Interviewer: The target is a thermonuclease family protein from Bacillaceae, and the binder is a nanobody.

Target sequence: MFSLLDVNKFSVKVTDVIDGDTFVGDINIFPFNITLVNQHFRVFGVDTPERNEEGYHEATEFTAHHIEGKELTVKIIEKDAFGRWLTTVMLDENVTLNDLLLREGLAVNWSKGHGKAKKKVEV

Starting binder: EVQLLESGGGEVQPGGSLRLSCAASGFTVDDNRMSWYRQAPGKQREWVSTILAYGFITYAESVKGRFTISRDNAKNTLYLQMSSLRAEDTAVYYCAKYKGRGDGGRFGSDEFYWGQGTLVTVKP

The two are predicted to dock like this:
């Protein structure tokens, strides 16, 4: 059964890859024929090396190989504390960039639980 | 026991070519993330190229189009084919096998097995 209420999936044209878990692109909001340009995205649930860390170039080129210059479907979860869209990046029907980065050892699991964006409450 | 033995270094004129070899033992090169690094006198060790366990290859921008990483399963050997060599390529070249991350997988705690290095000198 298809649902037209899947409002968190968007087409994104990737214009620039910043590093292994961060990229820039234009979001097409289909029902309104609106394009939000120059939006910043963060690959959900993973962390890749920063520029001064081991594996930075490998992760960055791997991500660029898979997404740079391409039009992809993303699942947007929320904005993070840095104003980036937290996303699951769909590469194929059952393949995400998120999972490939982990499989290749280019990323580790990551949670922003220590940040102020979300609180873990036992209630 | 993991061992890495580099060879193939030497003196070369600008524009010349060399092939570096890294004979490995104690593991299978084809199943592991393998890298080349280099260190010029007075500089920090810098990344040159990596081949991932699943075969994806990456290069530092400064060597793209001039250097080629490869491996040979029959000889359990990693290679770096260097061409169009320049004076700034002069360095000790190291073969590296990724060992893993210490401290529960945090970046900055990555560890490698290193070879002893092979010197490449590109004459001015």
């Amino acid at each position: 059964m298809f649902s037209l209420l899947d409002v968190n999936k968007f087409s994104v044209k990737v214009t620039d890859v910043i590093d292994g878990d961060t990229f820039v692109g234009d979001i097409n909001i289909f029902p309104f024929n609106i394009t939000l340009v120059n939006q910043h995205f963060r690959v959900f649930g993973v962390d890749t090396p920063e520029r001064n860390e081991e594996g930075y170039h490998e992760a960055t080129e791997f991500t660029a190989h898979h997404i740079e210059g391409k039009e992809l479907t993303v699942k947007i979860i929320e904005k993070d504390a840095f104003g980036r869209w937290l996303t699951t990046v769909m590469l194929d029907e059952n393949v995400t960039l998120n999972d490939l980065l982990l499989r290749e050892g280019l990323a580790v699991n990551w949670s922003k639980g220590h940040g102020k964006a979300k609180k873990k409450v036992e209630v | 026991e993991v061992q890495l033995l580099e060879s193939g270094g030497g003196e070369v004129q600008p524009g010349g070519s060399l092939r570096l070899s890294c004979a490995a033992s104690g593991f299978t090169v084809d199943d592991n993330r393998m890298s080349w690094y280099r260190q010029a006198p007075g500089k920090q060790r810098e990344w040159v190229s990596t081949i991932l366990a699943y075969g994806f290859i990456t290069y530092a921008e400064s060597v793209k189009g001039r250097f080629t990483i490869s491996r040979d399963n029959a000889k359990n050997t990693l290679y770096l084919q260097m061409s169009s060599l320049r004076a700034e390529d002069t360095a000790v070249y190291y073969c590296a096998k990724y060992k893993g991350r210490g401290d529960g997988g945090r970046f900055g705690s990555d560890e490698f097995y290193w070879g002893q290095g092979t010197l490449v000198t590109v004459k001015p």

Where do they meet?

Designer: At a glutamate-rich site on the target, spanning helical residues such as E58, E61, F62 and E104 and loop residues such as P49, E54, L106 and V108. Every structure and binding effect here is computed, not measured. Numbering is sequential along each chain, rather than by an antibody scheme.

Interviewer: With the starting binder as the baseline, is binding lost with F107A?

Designer: Yes, predicted binding falls sharply. This CDR3 phenylalanine lies against target D47, T48, P49, E53, A107 and V108, and the mutant cannot be placed reliably. Alanine is probably too small to cover that loop surface.

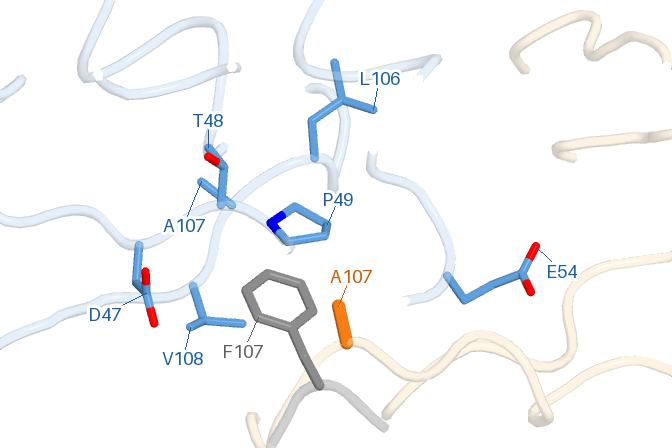
F107A is laid onto the earlier pose, with the old side chain gray, the new one orange and target residues, including P49 and V108, blue. The close-ups each come from a single predicted structure, whose polar contacts are dashed; only those that persist from model to model count as bonds in the text.

Interviewer: Does D30S/A53P/E111N make a better or a worse binder?

Designer: A better one by prediction, and it becomes the baseline. In CDR2, P53 rests against target E104, where alanine has no lasting contact. Binder positions 30 and 111 make no stable contact before or after. Elsewhere, binder Y98 meets target G105, while the binder's R101, F107 and D110 lose contacts with target G105, A107 and E54, respectively. Proline may steady its loop, but no single substitution can take the credit.

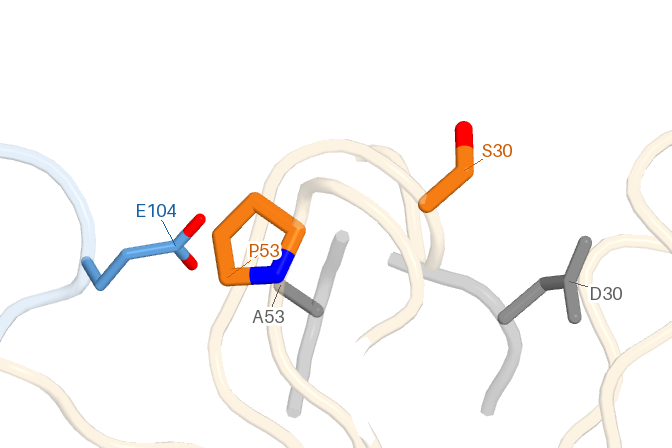
A53P and D30S are shown with target E104.

Interviewer: Does Y54D/Y98L/F112D make the binder stick better?

Designer: No, predicted binding is far worse, with no dependable arrangement of the complex. In the baseline, these aromatic residues meet the target: Y54 at R103 and E104, Y98 at G105, and F112 at E54. Aspartates near those glutamates may be repelled, though the substitutions' effects cannot be separated.

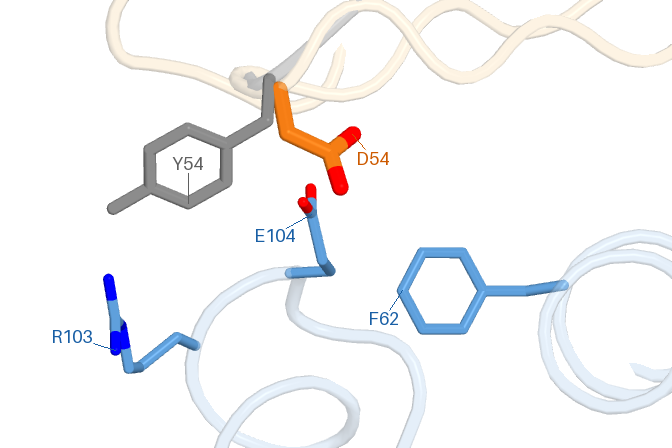
Y54D is laid onto the earlier pose beside target F62, R103 and E104.

Interviewer: True or false: the F56P mutant and the baseline bind about equally?

Designer: False; the mutant is predicted to bind worse. F56 in CDR2 covers target E61, F62 and H65, while proline reaches only F62 and H65. Binder L52, Y54 and T58 also lose contacts, and despite some gains elsewhere, the binder's own E61 approaches the like-charged target E61. A broad ring seems to suit this helix better.

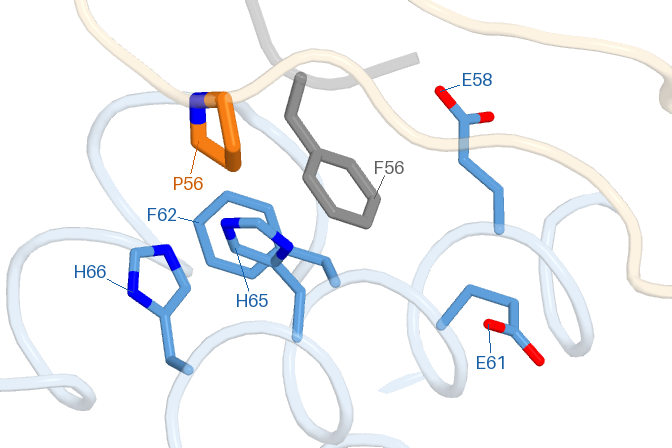
F56P is shown with target E61, F62 and H65.

Interviewer: Could R101L weaken the interaction?

Designer: Unlikely; it is expected to strengthen it, and this mutant becomes the baseline. The CDR3 arginine has no stable partner at this stage, whereas leucine settles against target V108. A nonpolar side chain plausibly makes a better neighbor for valine.

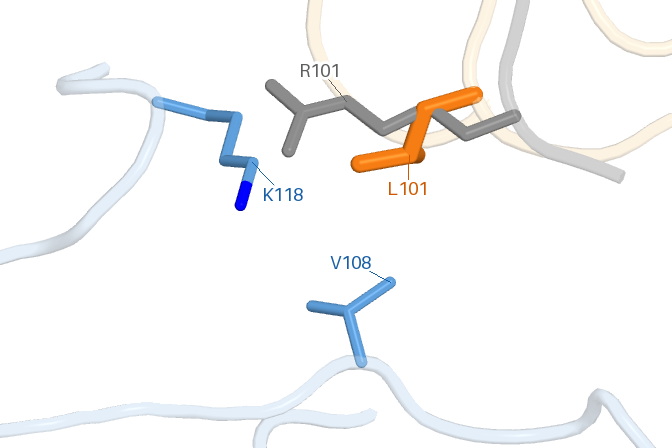
R101L is shown with target V108 and K118.

Interviewer: In the model, does S35Y tighten or loosen the complex?

Designer: It loosens the modelled complex greatly. S35 in CDR1 just grazes target E58, and with tyrosine the binder finds no convincing position. There may be too little room for a large ring.

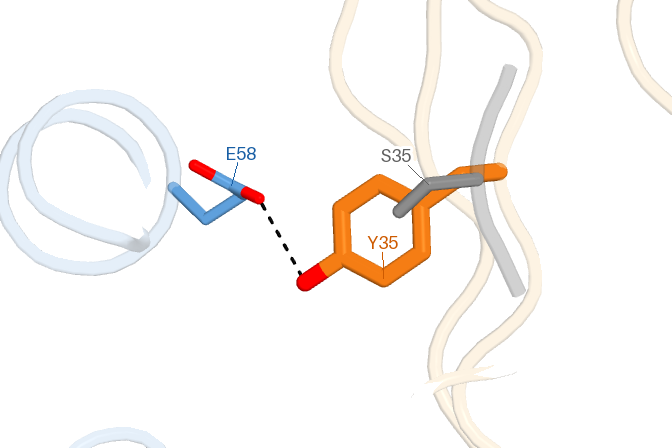
S35Y is shown with target E58.

Interviewer: Is binding lost with T50K/R106Y/S109Y?

Designer: Yes, computed binding drops steeply, and the binder's placement becomes uncertain. T50 in CDR2 sits against target E58 and hydrogen-bonds to it. In CDR3, R106 has no lasting contact and S109 only brushes target E54. Lysine may be too long to replace threonine despite its complementary charge, but the tyrosines could also be responsible.

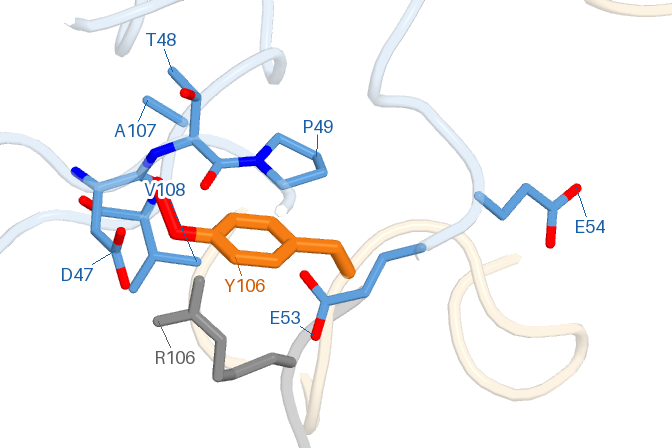
R106Y is shown with target loop residues including D47, P49 and E54.

Interviewer: Is the L52Q/Y54F/Y98L mutant a better or a worse binder?

Designer: A far worse one by prediction, without a trustworthy bound structure. Binder L52 normally nestles against target F62, E104 and L106, binder Y54 meets target R103 and E104, and binder Y98 skims target G105. Polar glutamine may suit the nonpolar F62 and L106 poorly, although this mutant does not isolate it.

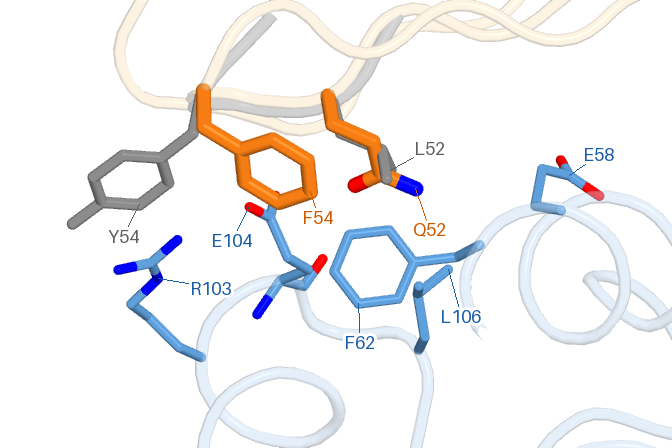
L52Q and Y54F are laid onto the earlier pose near target F62, R103, E104 and L106.

Interviewer: Does Y98S help the binder stick?

Designer: No, it makes predicted binding much worse, and no reliable complex emerges. Y98 in CDR3 has only a glancing contact with target G105, which does not explain so large a loss. Its ring might support the binder's own loop.

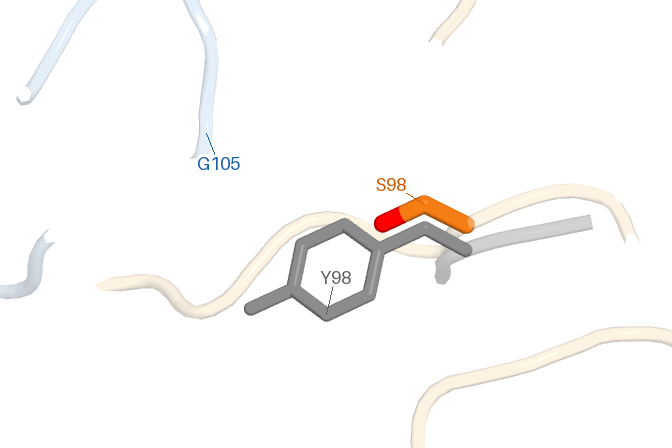
Y98S is shown with target G105.

Interviewer: The claim is that Y54H binds about as well as the baseline. True or false?

Designer: False; it is predicted to bind better and becomes the baseline. Histidine keeps tyrosine's packing against target R103 and E104 and adds hydrogen bonds to both, with a backbone hydrogen bond to E104 as well. Its smaller ring, able to donate and accept hydrogen bonds, seems to fit this polar spot.

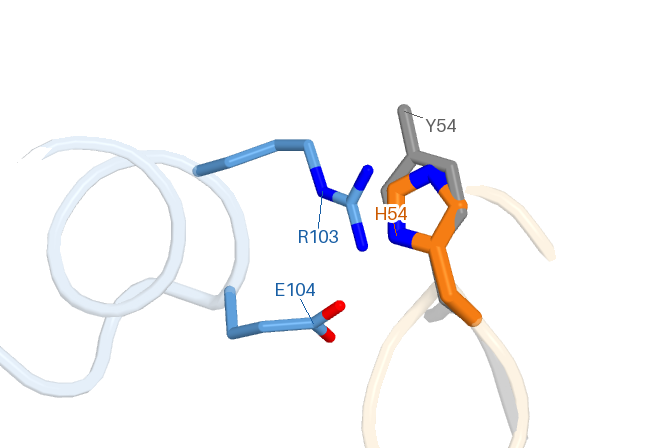
Y54H is shown with target R103 and E104.

Interviewer: Could L101V weaken the interaction?

Designer: Unlikely; predicted binding stays similar, and the baseline keeps leucine. Both side chains lean on target V108, suggesting that either branched, nonpolar residue is enough.

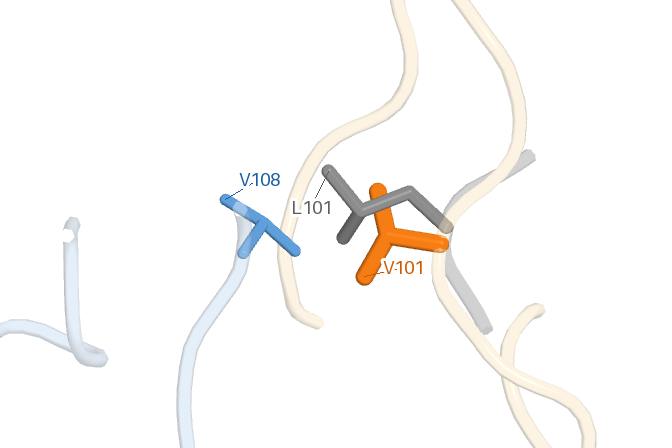
L101V is shown with target V108.

Interviewer: Does L52H/H54Q/Y98V tighten or loosen the modelled complex?

Designer: It loosens it severely in the model, leaving the binding geometry unresolved. The substitutions replace the binder's partners for target F62 and L106 at position 52, R103 and E104 at 54, and G105 at 98. Lost nonpolar packing, altered hydrogen bonds or the missing tyrosine ring could each contribute.

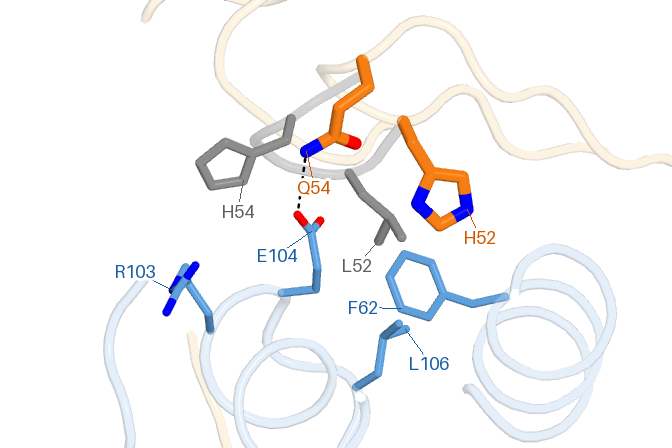
L52H and H54Q are shown with target F62, R103, E104 and L106.

Interviewer: Is binding lost with P53H?

Designer: Yes, predicted binding declines greatly. Histidine trades proline's packing against target E104 for a hydrogen bond to it. Meanwhile, binder L52 leaves target L106, and binder H54 loses its packing with target R103 and its backbone hydrogen bond to E104. Proline's rigidity probably keeps these neighbors aligned.

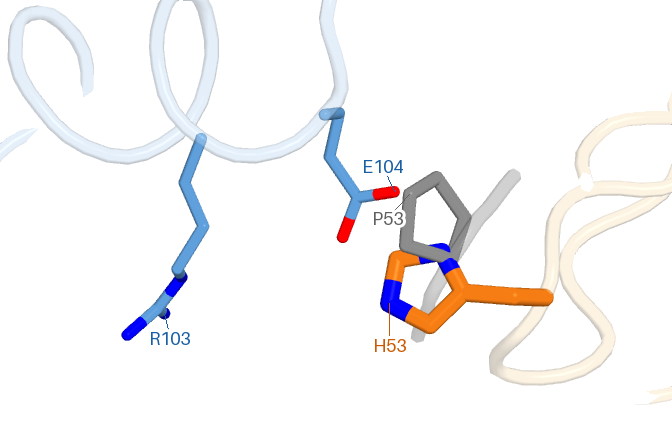
P53H is shown with target R103 and E104.

Interviewer: Would you judge R33Y/L52M/F107Y a better or a worse binder?

Designer: A much worse one, as computed, and it shifts on the target. Binder position 33 exchanges a hydrogen bond to the target's G105 backbone for one to E104, plus packing with F62 and L106. Binder position 52 keeps target F62 but swaps E104 and L106 for E61. The ring at binder 107 leaves the target loop around P49 for K118 and K119, and framework Y37 moves from target E54 to E58. The new contacts apparently do not compensate, and no substitution can be blamed alone.

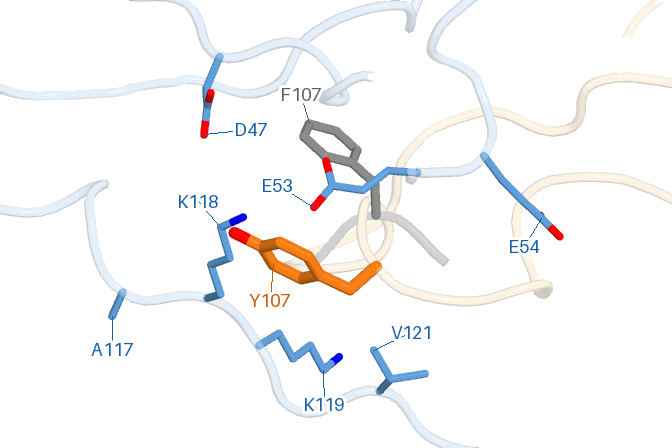
F107Y is shown with target residues including D47, E53, K118 and K119.

Interviewer: Does P53N make the binder hold on better?

Designer: No, predicted binding is far worse. Asparagine hardly reaches target E104, where proline sits closely. Binder H54 again loses its backbone hydrogen bond to E104, and binder F56 loses target E61. This too suggests that proline shapes CDR2.

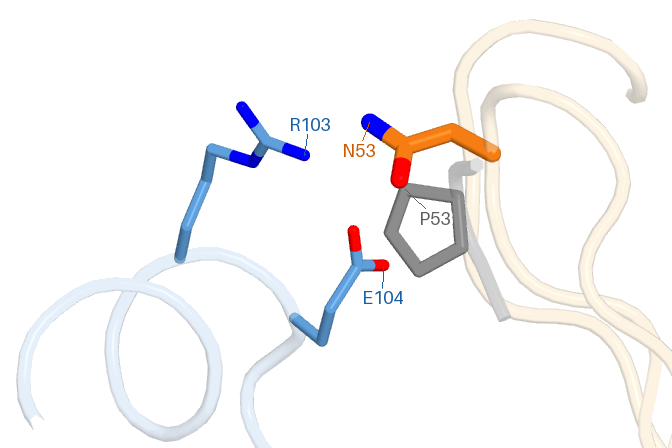
P53N is shown with target R103 and E104.

Interviewer: True or false: D103I and the baseline bind about equally?

Designer: True, according to the prediction, so the baseline keeps aspartate. Neither residue at this CDR3 position engages the target consistently, which probably explains the indifference.

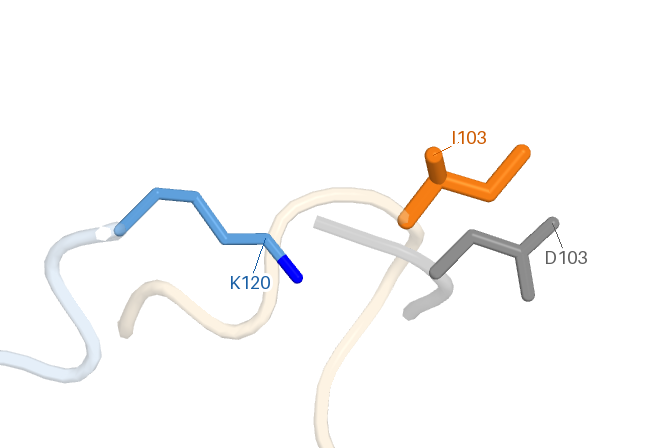
D103I is shown with target K120.

Interviewer: Could L52W weaken the interaction?

Designer: Yes, it is expected to weaken it greatly. Tryptophan keeps leucine's target partners F62, E104 and L106 and adds E58. Other contacts appear too, but framework Y37 loses its hold on target E54, and framework W47 its hydrogen bond to target E58. The extra bulk may push the framework out of register.

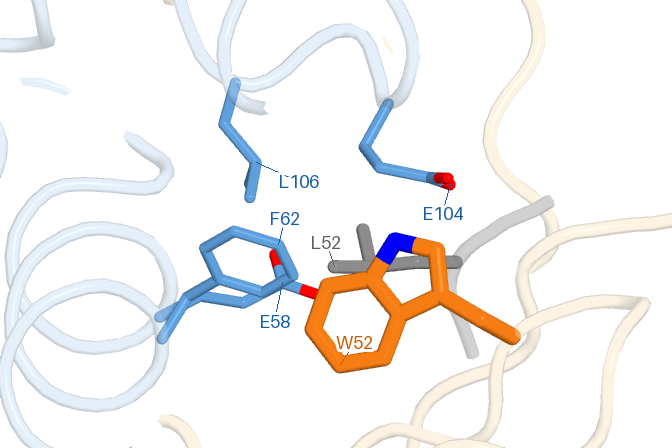
L52W is shown with target E58, F62, E104 and L106.

Interviewer: In the model, does R33L tighten or loosen the complex?

Designer: It loosens the modelled complex drastically, and the binder has no clear placement. R33 in CDR1 hydrogen-bonds to the target's G105 backbone in the baseline, and forms a salt bridge with target E58 in the starting design. Leucine's side chain can do neither, which may account for the loss.

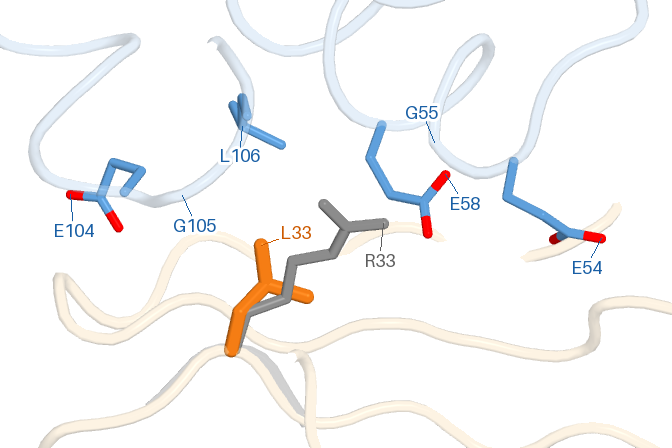
R33L is laid onto the earlier pose near target E58, E104 and G105.

Interviewer: Which design ranks best overall?

Designer: The one carrying D30S/A53P/Y54H/R101L/E111N. It is predicted to bind far better than the start, with a confidently modelled interface.

Its sequence is: EVQLLESGGGEVQPGGSLRLSCAASGFTVSDNRMSWYRQAPGKQREWVSTILPHGFITYAESVKGRFTISRDNAKNTLYLQMSSLRAEDTAVYYCAKYKGLGDGGRFGSDNFYWGQGTLVTVKP

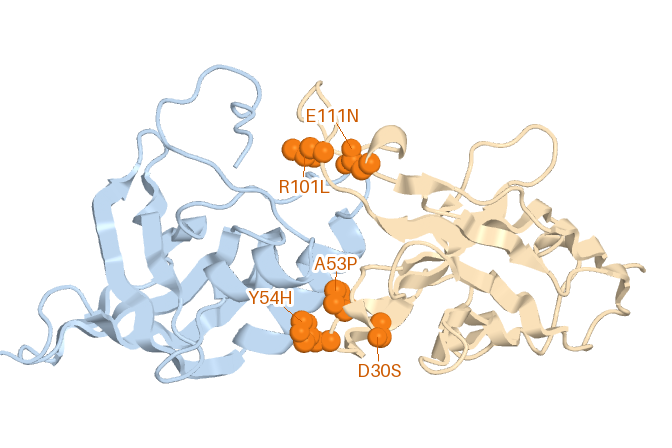
The whole final complex shows the target in pale blue and the binder in pale orange, with side chains that differ from the start as orange spheres.

Interviewer: What does this target want from a binder?

Designer: The predictions favor a closely fitted CDR2: medium-sized, nonpolar L52 against target F62 and L106, rigid P53 beside target E104, hydrogen-bonding H54 at target R103 and E104, and aromatic F56 on the helix. In CDR3, they favor rings at 98 and 107, and leucine or valine at 101 against target V108. They also favor arginine at binder 33 and a small residue at 35. The best model keeps hydrogen bonds from binder Y37 to target E54 and from binder W47 and T50 to target E58, though no mutant isolates their worth.

They disfavor large rings at binder 35 or 52, histidine or asparagine at 53, and smaller side chains in place of the aromatics at 56, 98 or 107. Acidic residues facing the target's glutamates also look risky, on less direct evidence. A new contact seems to help only when the surrounding fit survives.